Shaping a minibinder against ribosomal protein uS2

The starting design is a 66-residue minibinder that lays three helices against uS2, a protein of the bacterial small ribosomal subunit.

Target: MTPIAVKDLLEAGVHFGHQTKRWNPKMKPYIFGERNGIYIIDLGKTARLFRDAEQFVMQLAAEGRTLLFVGTKRQAQEAIAEEAARCGMFHVNQRWLGGLLTNFTTIQRSLARLRDLEAMETDGRYDMLSKKEIARLEKEKRKLQKNLDGIRHMERLPDAVFIVDTKHEQIAVDEARKLKIPVIGIVDTNCDPDQVNFAVPGNDDALRAIRLFASRIADAVLAGRGVRESAQAETPVAVGPDGEAVGKSGEPLRAQQRPAPAARAAAPKSEPATPASV

Starting binder: MSEEDEREALELQKAMLEEPTFEAFSAAREEFLEKVDRGEYTEEERSEQFSEIIRRVVREWRESKR

The two are predicted to dock like this:
């Protein structure tokens, strides 16, 4: 992957500080200057810090690990869902449910309930219910779909989270920190950069800025998967076309193997993610 | 990041503060904040309006560099 250019950050408006006049003094090291009450973010630092975040994400993906994209502000919602889907990762873009990470067992029960509600549509159980009862179930189903669609297939806690606007998403940040899940956070001038593992100073209101960061993170995921797939292709393939086992995926499969198991641990994650191998 | 890239980044940001587009942003932001103080926006409307201000100013800046 090519390094992000300061010109691209300027063209996305990343450098304009948050809409409010209030700033977090901990953001001082990331501020280039102040003029007319407007804090200007130091894009040289943004570019360097974002490169570190991209390298981390690329390595995480090369190891077959998972990333959760988080952004519930209206201008972030579409980009977060689209970029997570494009790179085969998970997302939360509608509402962060308290306990999503710290009480994941309850979330798994809600996902099971959602699957049951969806099955009721096709297995004949609606035939035994009144119109009022069906309306109530459809309302519950729509709410669960809205909030849980991006994590529907997330069978275990994510290995890292990417968060747009860490102040807006404070609950998600707190949960990830409690569980020691690494956080990559876009931090505007009103955010606390010390709460995240990879603080990326930048505007968190502008649609182009949010899209730039999310799309580059998704690209880093795709690049890391490319490294992983190339390493797996260099492994001798068992000839048996029966594919058991020793096929390219070796074990479980392409179980739609999205980024799961590090048990693919033989994967040569030791290679630094090469940018642009594609 | 090379030393040359860092110097270029600093020079680009210094130049941006002197651009007429910065004054346009400053004026638009001040008008926006006055409307916020008068309660003219919900929180979502506030964020959307600020995002549009940034989009407009950056577009004008790009066009001035052609």
């Amino acid at each position: 992957m090519t390094p992000i250019a300061v010109k691209d950050l300027l063209e996305a408006g990343v450098h304009f500080g948050h809409q409010t006049k209030r700033w977090n003094p901990k953001m001082k090291p990331y501020i280039f200057g102040e003029r007319n009450g407007i804090y200007i973010i130091d894009l040289g630092k943004t570019a360097r810090l974002f490169r570190d975040a991209e390298q981390f994400v690329m390595q995480l993906a090369a190891e077959g690990r998972t990333l959760l994209f988080v952004g519930t502000k209206r201008q972030a919602q579409e980009a977060i869902a689209e970029e997570a889907a494009r790179c085969g990762m998970f997302h939360v873009n509608q509402r962060w449910l308290g306990g999503l990470l710290t009480n994941f067992t309850t979330i798994q029960r809600s996902l099971a309930r959602l699957r049951d509600l969806e099955a009721m549509e096709t297995d004949g159980r609606y035939d035994m219910l009144s119109k009022k009862e069906i309306a109530r179930l459809e309302k519950e189903k729509r709410k669960l779909q809205k909030n849980l669609d991006g994590i529907r297939h997330m069978e275990r806690l994510p290995d890292a989270v990417f968060i747009v606007d860490t102040k807006h998403e404070q609950i998600a940040v707190d949960e990830a920190r409690k569980l020691k899940i690494p956080v990559i956070g876009i931090v505007d001038t009103n955010c606390d950069p010390d709460q995240v593992n990879f603080a990326v100073p930048g505007n968190d209101d502008a649609l182009r800025a949010i899209r730039l960061f999310a799309s580059r993170i998704a690209d880093a995921v795709l690049a890391g998967r490319g490294v992983r797939e190339s390493a797996q292709a260099e492994t001798p393939v068992a000839v048996g076309p029966d594919g058991e086992a020793v096929g390219k995926s070796g074990e479980p499969l392409r179980a739609q193997q999205r980024p799961a198991p590090a048990a693919r641990a033989a994967a040569p994650k030791s290679e630094p993610a090469t940018p642009a191998s594609v | 990041m090379s030393e040359e890239d860092e110097r270029e980044a600093l020079e680009l940001q210094k130049a941006m503060l002197e651009e007429p587009t910065f004054e346009a942003f400053s004026a638009a932001r001040e008008e926006f904040l006055e409307k916020v103080d008068r309660g003219e926006y919900t929180e979502e409307e506030r964020s959307e309006q600020f995002s549009e201000i940034i989009r407009r100013v950056v577009r004008e800046w790009r066009e001035s560099k052609r």

Helix 1 sits against the target's Phe32 and Ile40 to Leu43. Helix 2 meets its Arg35 to Ile38, and helix 3 runs past its Phe16 to Gln19, Arg74 and Asp205 to Arg208. All structures and outcomes here come from prediction, and no binding has been measured. Each round alters the running best, initially this design.

1. What does Phe22Met/Leu33Phe do to predicted affinity? Phe22 rests on the target's Arg35 and Ile38, and Leu33 on its Lys21. The pair lowers it and is dropped. No reliable binding pose emerges, so neither change can be singled out.

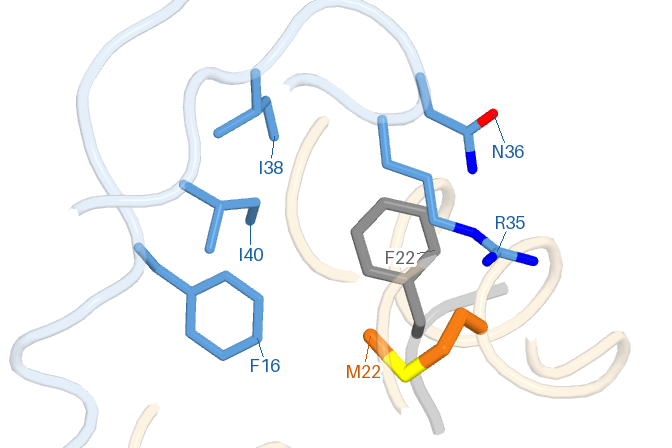
Phe22Met near target Arg35 and Ile38, with the old side chain gray, the new one orange and target residues blue. In every panel, a dashed line is a polar contact in that particular model; only those that persist from model to model count as bonds in the text.

2. How does Phe50Tyr compare with the running best? Phe50 lies against the target's His18, Gln19 and Asp205. The variant is predicted to bind better and is kept. Tyrosine retains those contacts and hydrogen-bonds to the target's Gly17 backbone, so its added hydroxyl probably explains the gain.

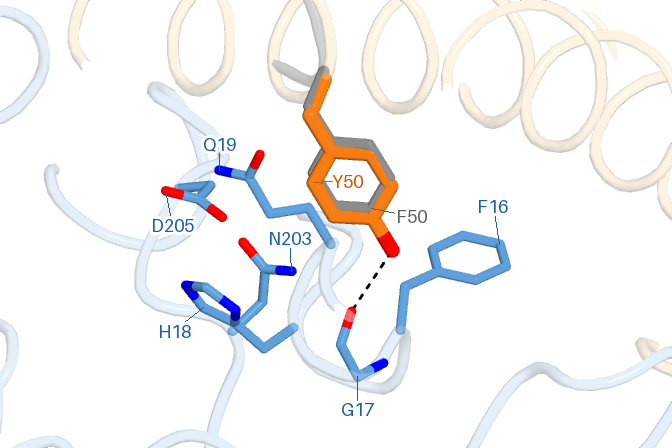
Phe50Tyr beside target Gly17, His18, Gln19 and Asp205.

3. Is Arg29Ile/Glu44His/Ser51Val expected to increase affinity? Arg29 hydrogen-bonds to the target's backbone at Gln19 and Gly37, and Ser51 at Asp205 and Leu207, while Glu44 forms a salt bridge with its Arg74. No, a large decrease is expected, and the set is discarded. The pose becomes uncertain, perhaps because isoleucine and valine side chains cannot hydrogen-bond and histidine lacks the negative charge.

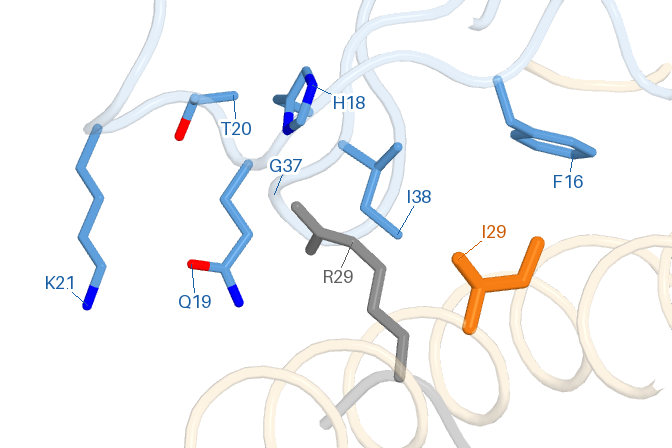
Arg29Ile near target Gln19, Gly37 and Ile38.

4. Does modelled binding rise after Tyr50Gln/Val57Trp? Tyr50 holds the target's Gly17 to Gln19 loop, and Val57 grazes its Phe16. No, it falls sharply, and both are rejected. There is no dependable pose to inspect, but losing the ring at 50 or crowding position 57 could be responsible.

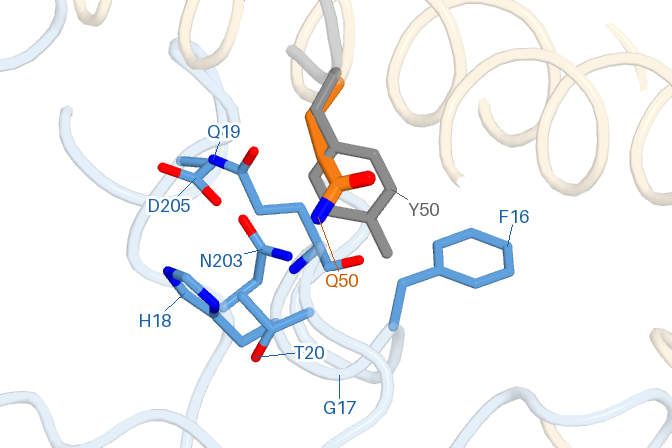
Tyr50Gln, overlaid on the earlier pose, near target Gly17, His18 and Gln19.

5. What effect does Glu48Trp/Val58Tyr have on computed affinity? Glu48 pairs with the target's Arg74, and Val58 touches its Glu11. It goes down, so the running best stands. The variant cannot be placed with confidence. The lost charge and the bulk of the new rings are both plausible causes.

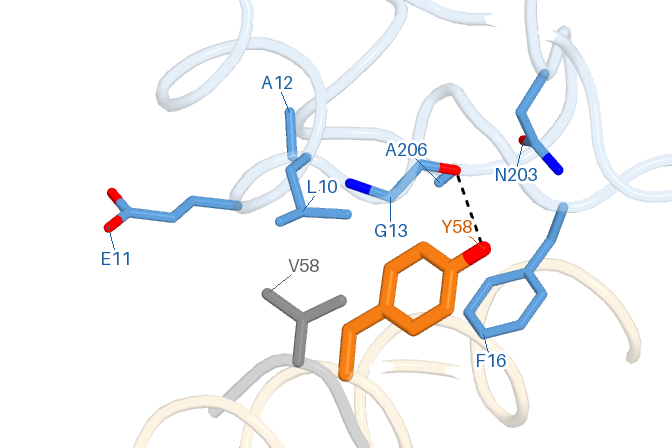
Val58Tyr near target Leu10 and Glu11.

6. How does Glu23Met/Trp61Tyr measure up to the running best? Glu23 makes a salt bridge with the target's Arg35, and Trp61 covers its Leu10 and Glu11. The prediction falls far short, and the pair is set aside. No clear pose is found. Methionine cannot form the salt bridge, though the smaller, hydroxyl-bearing ring at 61 may also matter.

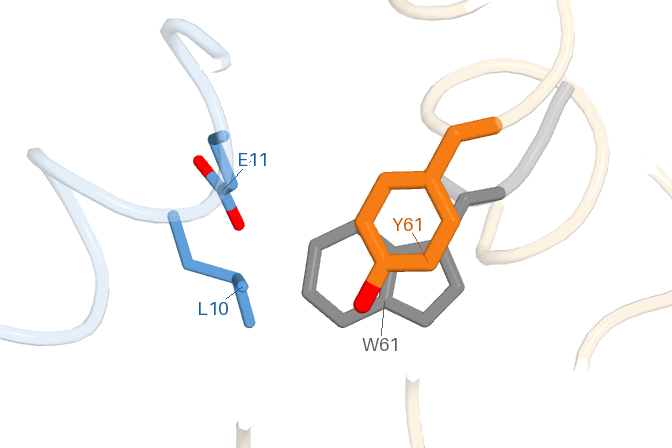
Trp61Tyr beside target Leu10 and Glu11.

7. Should we expect higher affinity from Leu10Phe/Arg46Ser? The binder's Leu10 leans on the target's Phe32, and Arg46 only brushes its Gln19. Yes, an increase is expected, and both carry forward. Phe10 stays against target Phe32 and Ser46 hydrogen-bonds to Gln19, although binder Arg29 loses its bond to target Gly37. Ring-to-ring packing, the new bond or both may help.

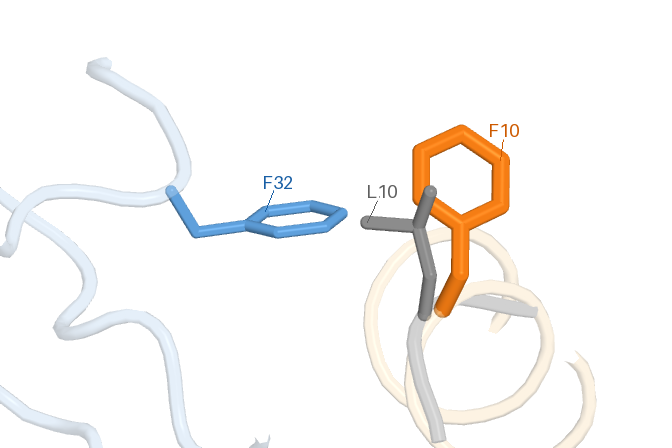
Leu10Phe beside target Phe32.

8. Does predicted binding rise with Gln13Leu/Glu23Ala/Glu44Val? Gln13 hydrogen-bonds to the target's backbone at Ile41 and Leu43, while Glu23 and Glu44 pair with its Arg35 and Arg74. No, it drops steeply, and none is kept. The pose is unreliable, probably because nonpolar side chains can make none of these bonds.

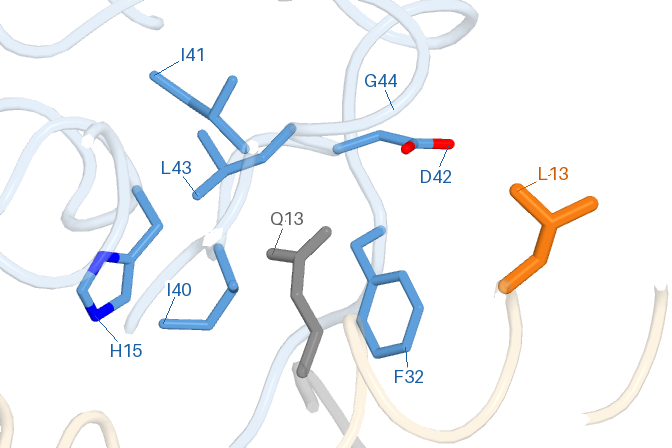
Gln13Leu, overlaid on the earlier pose, near target Phe32, Ile41 and Leu43.

9. What does Glu44Asp/Arg55Gln do to modelled affinity? Glu44 pairs with the target's Arg74, and Arg55 has no lasting target contact. The pair raises it and joins the running best. Asp44 preserves the salt bridge, and Gln55 settles against target Arg208. A neutral side chain may suit that positive neighbor better, but the two changes are not tested separately.

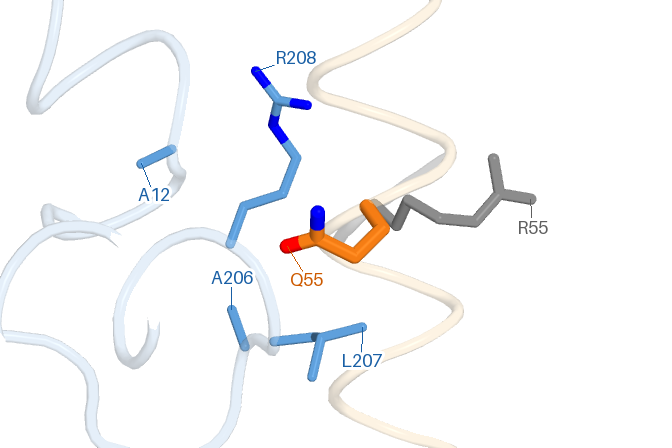
Arg55Gln near target Leu207 and Arg208.

10. How does Arg29Tyr/Ile54Val compare with the running best? Arg29 bonds to the target's Gln19 backbone and touches its Ile38, while Ile54 sits on its Phe16 and Ala206. Predicted binding is far weaker, and the pair is dropped. Both new residues keep these contacts and even extend them. However, binder Glu23 loses its salt bridge to target Arg35, and binder Phe22 leaves target Ile38, suggesting that helix 2 sits less well.

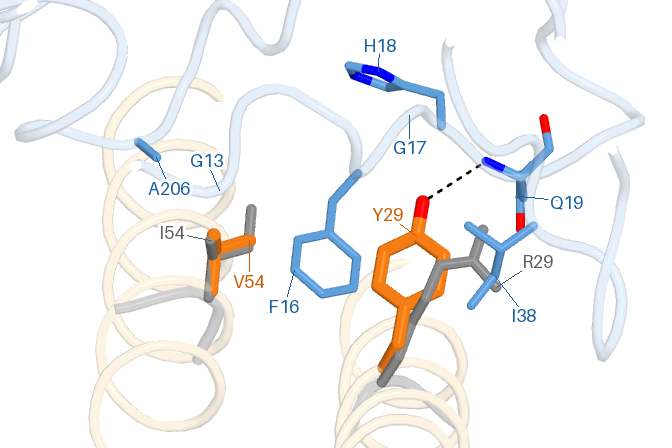
Arg29Tyr/Ile54Val near target Phe16, Gln19, Ile38 and Ala206.

11. Is Gln13Asn expected to increase affinity? Gln13 touches the target's Phe32 and bonds to its Ile41 and Leu43 backbone. Yes, a gain is expected, and the change stays. Asparagine keeps those bonds and also touches target Asp42. Binder Met1 reaches target Arg48 and binder Asp5 pairs with target Arg51, while some contacts on the other helices lapse. The shorter amide may let helix 1 sit closer.

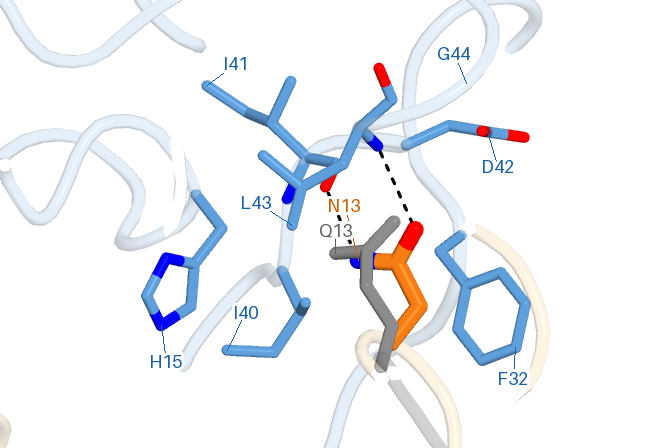
Gln13Asn beside target Phe32, Ile41, Asp42 and Leu43.

12. Does computed binding rise after Glu19Ser/Trp61Phe/Arg62Met? Glu19 has no settled target contact, Trp61 rests on the target's Leu10, and Arg62 lies near its similarly charged Arg208. Yes, it rises, and all three are retained. Ser19 skims target Arg35, Phe61 stays on Leu10, and Met62 meets target Glu11. Relief of charge repulsion is a possible reason, though the credit cannot be divided.

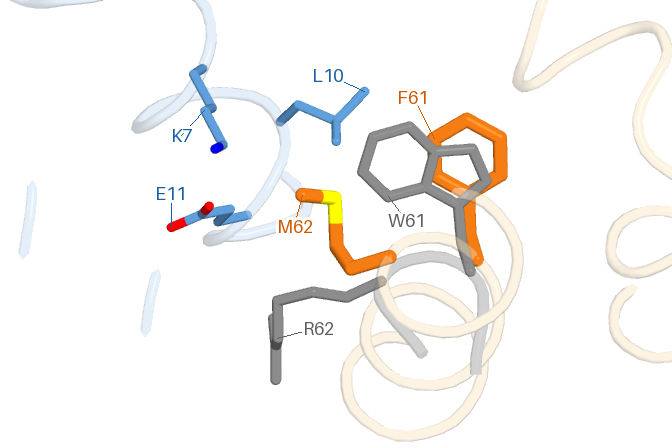
Trp61Phe/Arg62Met near target Lys7, Leu10 and Glu11.

13. What does Glu48Arg do to predicted affinity? Glu48 forms a salt bridge with the target's Arg74. The change lowers it, so glutamate stays. The new arginine finds no stable partner on the target. The lost charge pair is the likely cause, which also fits round 5, where tryptophan replaces this acid.

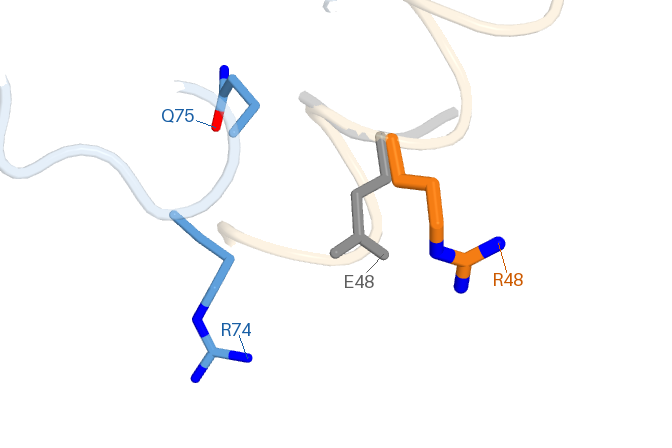
Glu48Arg near target Arg74 and Gln75.

14. How does Phe32Leu/Val57Ala fare against the running best? The binder's Phe32 lies on the target's Gln19, and Val57 just reaches its Phe16. The variant is predicted to outperform it and takes its place. Leu32 hardly touches Gln19, but Ala57 now nestles against Phe16. Binder Arg29 gains a bond to the target's Thr20 backbone, while Met62 leaves target Glu11. Smaller side chains may allow a closer fit.

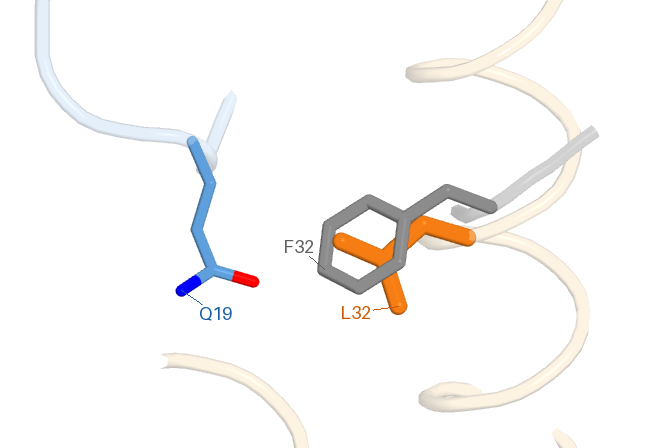
Phe32Leu beside target Gln19.

15. Is higher affinity expected from Phe22Tyr? Phe22 contacts the target's Arg35, Ile38 and Ile40. No, it is expected to stay about the same, and phenylalanine remains. Tyrosine keeps the packing and adds a hydrogen bond to the Arg35 backbone, while binder Glu48 loses some contact with target Arg74. An extra hydrogen bond need not bring a net gain.

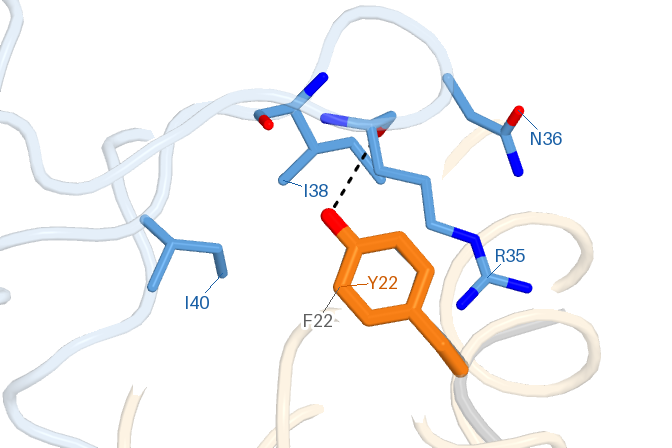
Phe22Tyr beside target Arg35, Ile38 and Ile40.

The best design overall comes from round 14 and carries the changes of rounds 2, 7, 9, 11, 12 and 14. It has a confidently modelled interface and is predicted to bind far better than the start.

Final binder: MSEEDEREAFELNKAMLESPTFEAFSAAREELLEKVDRGEYTEDESSEQYSEIIQRAVREFMESKR

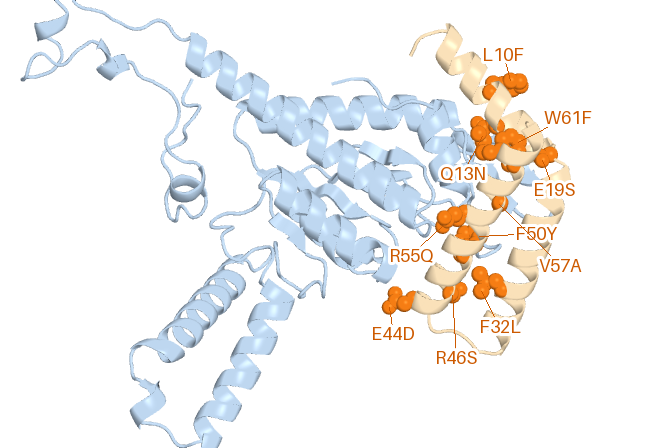
The final complex, with the target pale blue, the binder pale orange and side chains that differ from the start as orange spheres.

What does this target want? The predictions favor short polar groups that reach its backbone. The clearest evidence is for binder Asn13, bonded to target Ile41 and Leu43, and binder Tyr50, whose ring packs while it bonds to target Gly17. They also favor an acid at binder position 48, facing target Arg74.

Grouped changes give weaker support for acids at binder positions 23 and 44, facing target Arg35 and Arg74, and for keeping binder Arg29 and Ser51 as backbone partners. Hydrophobic contact comes from binder Phe10 on target Phe32, Phe61 on target Leu10, Ile54 and a small Ala57 on target Phe16, and either phenylalanine or tyrosine at 22 on target Ile38 and Ile40.

The predictions argue against a positive charge facing target Arg74 and, less firmly, near Arg208. They also tentatively discourage bulky rings at binder positions 57 and 58, and trading established salt bridges or backbone bonds for nonpolar side chains.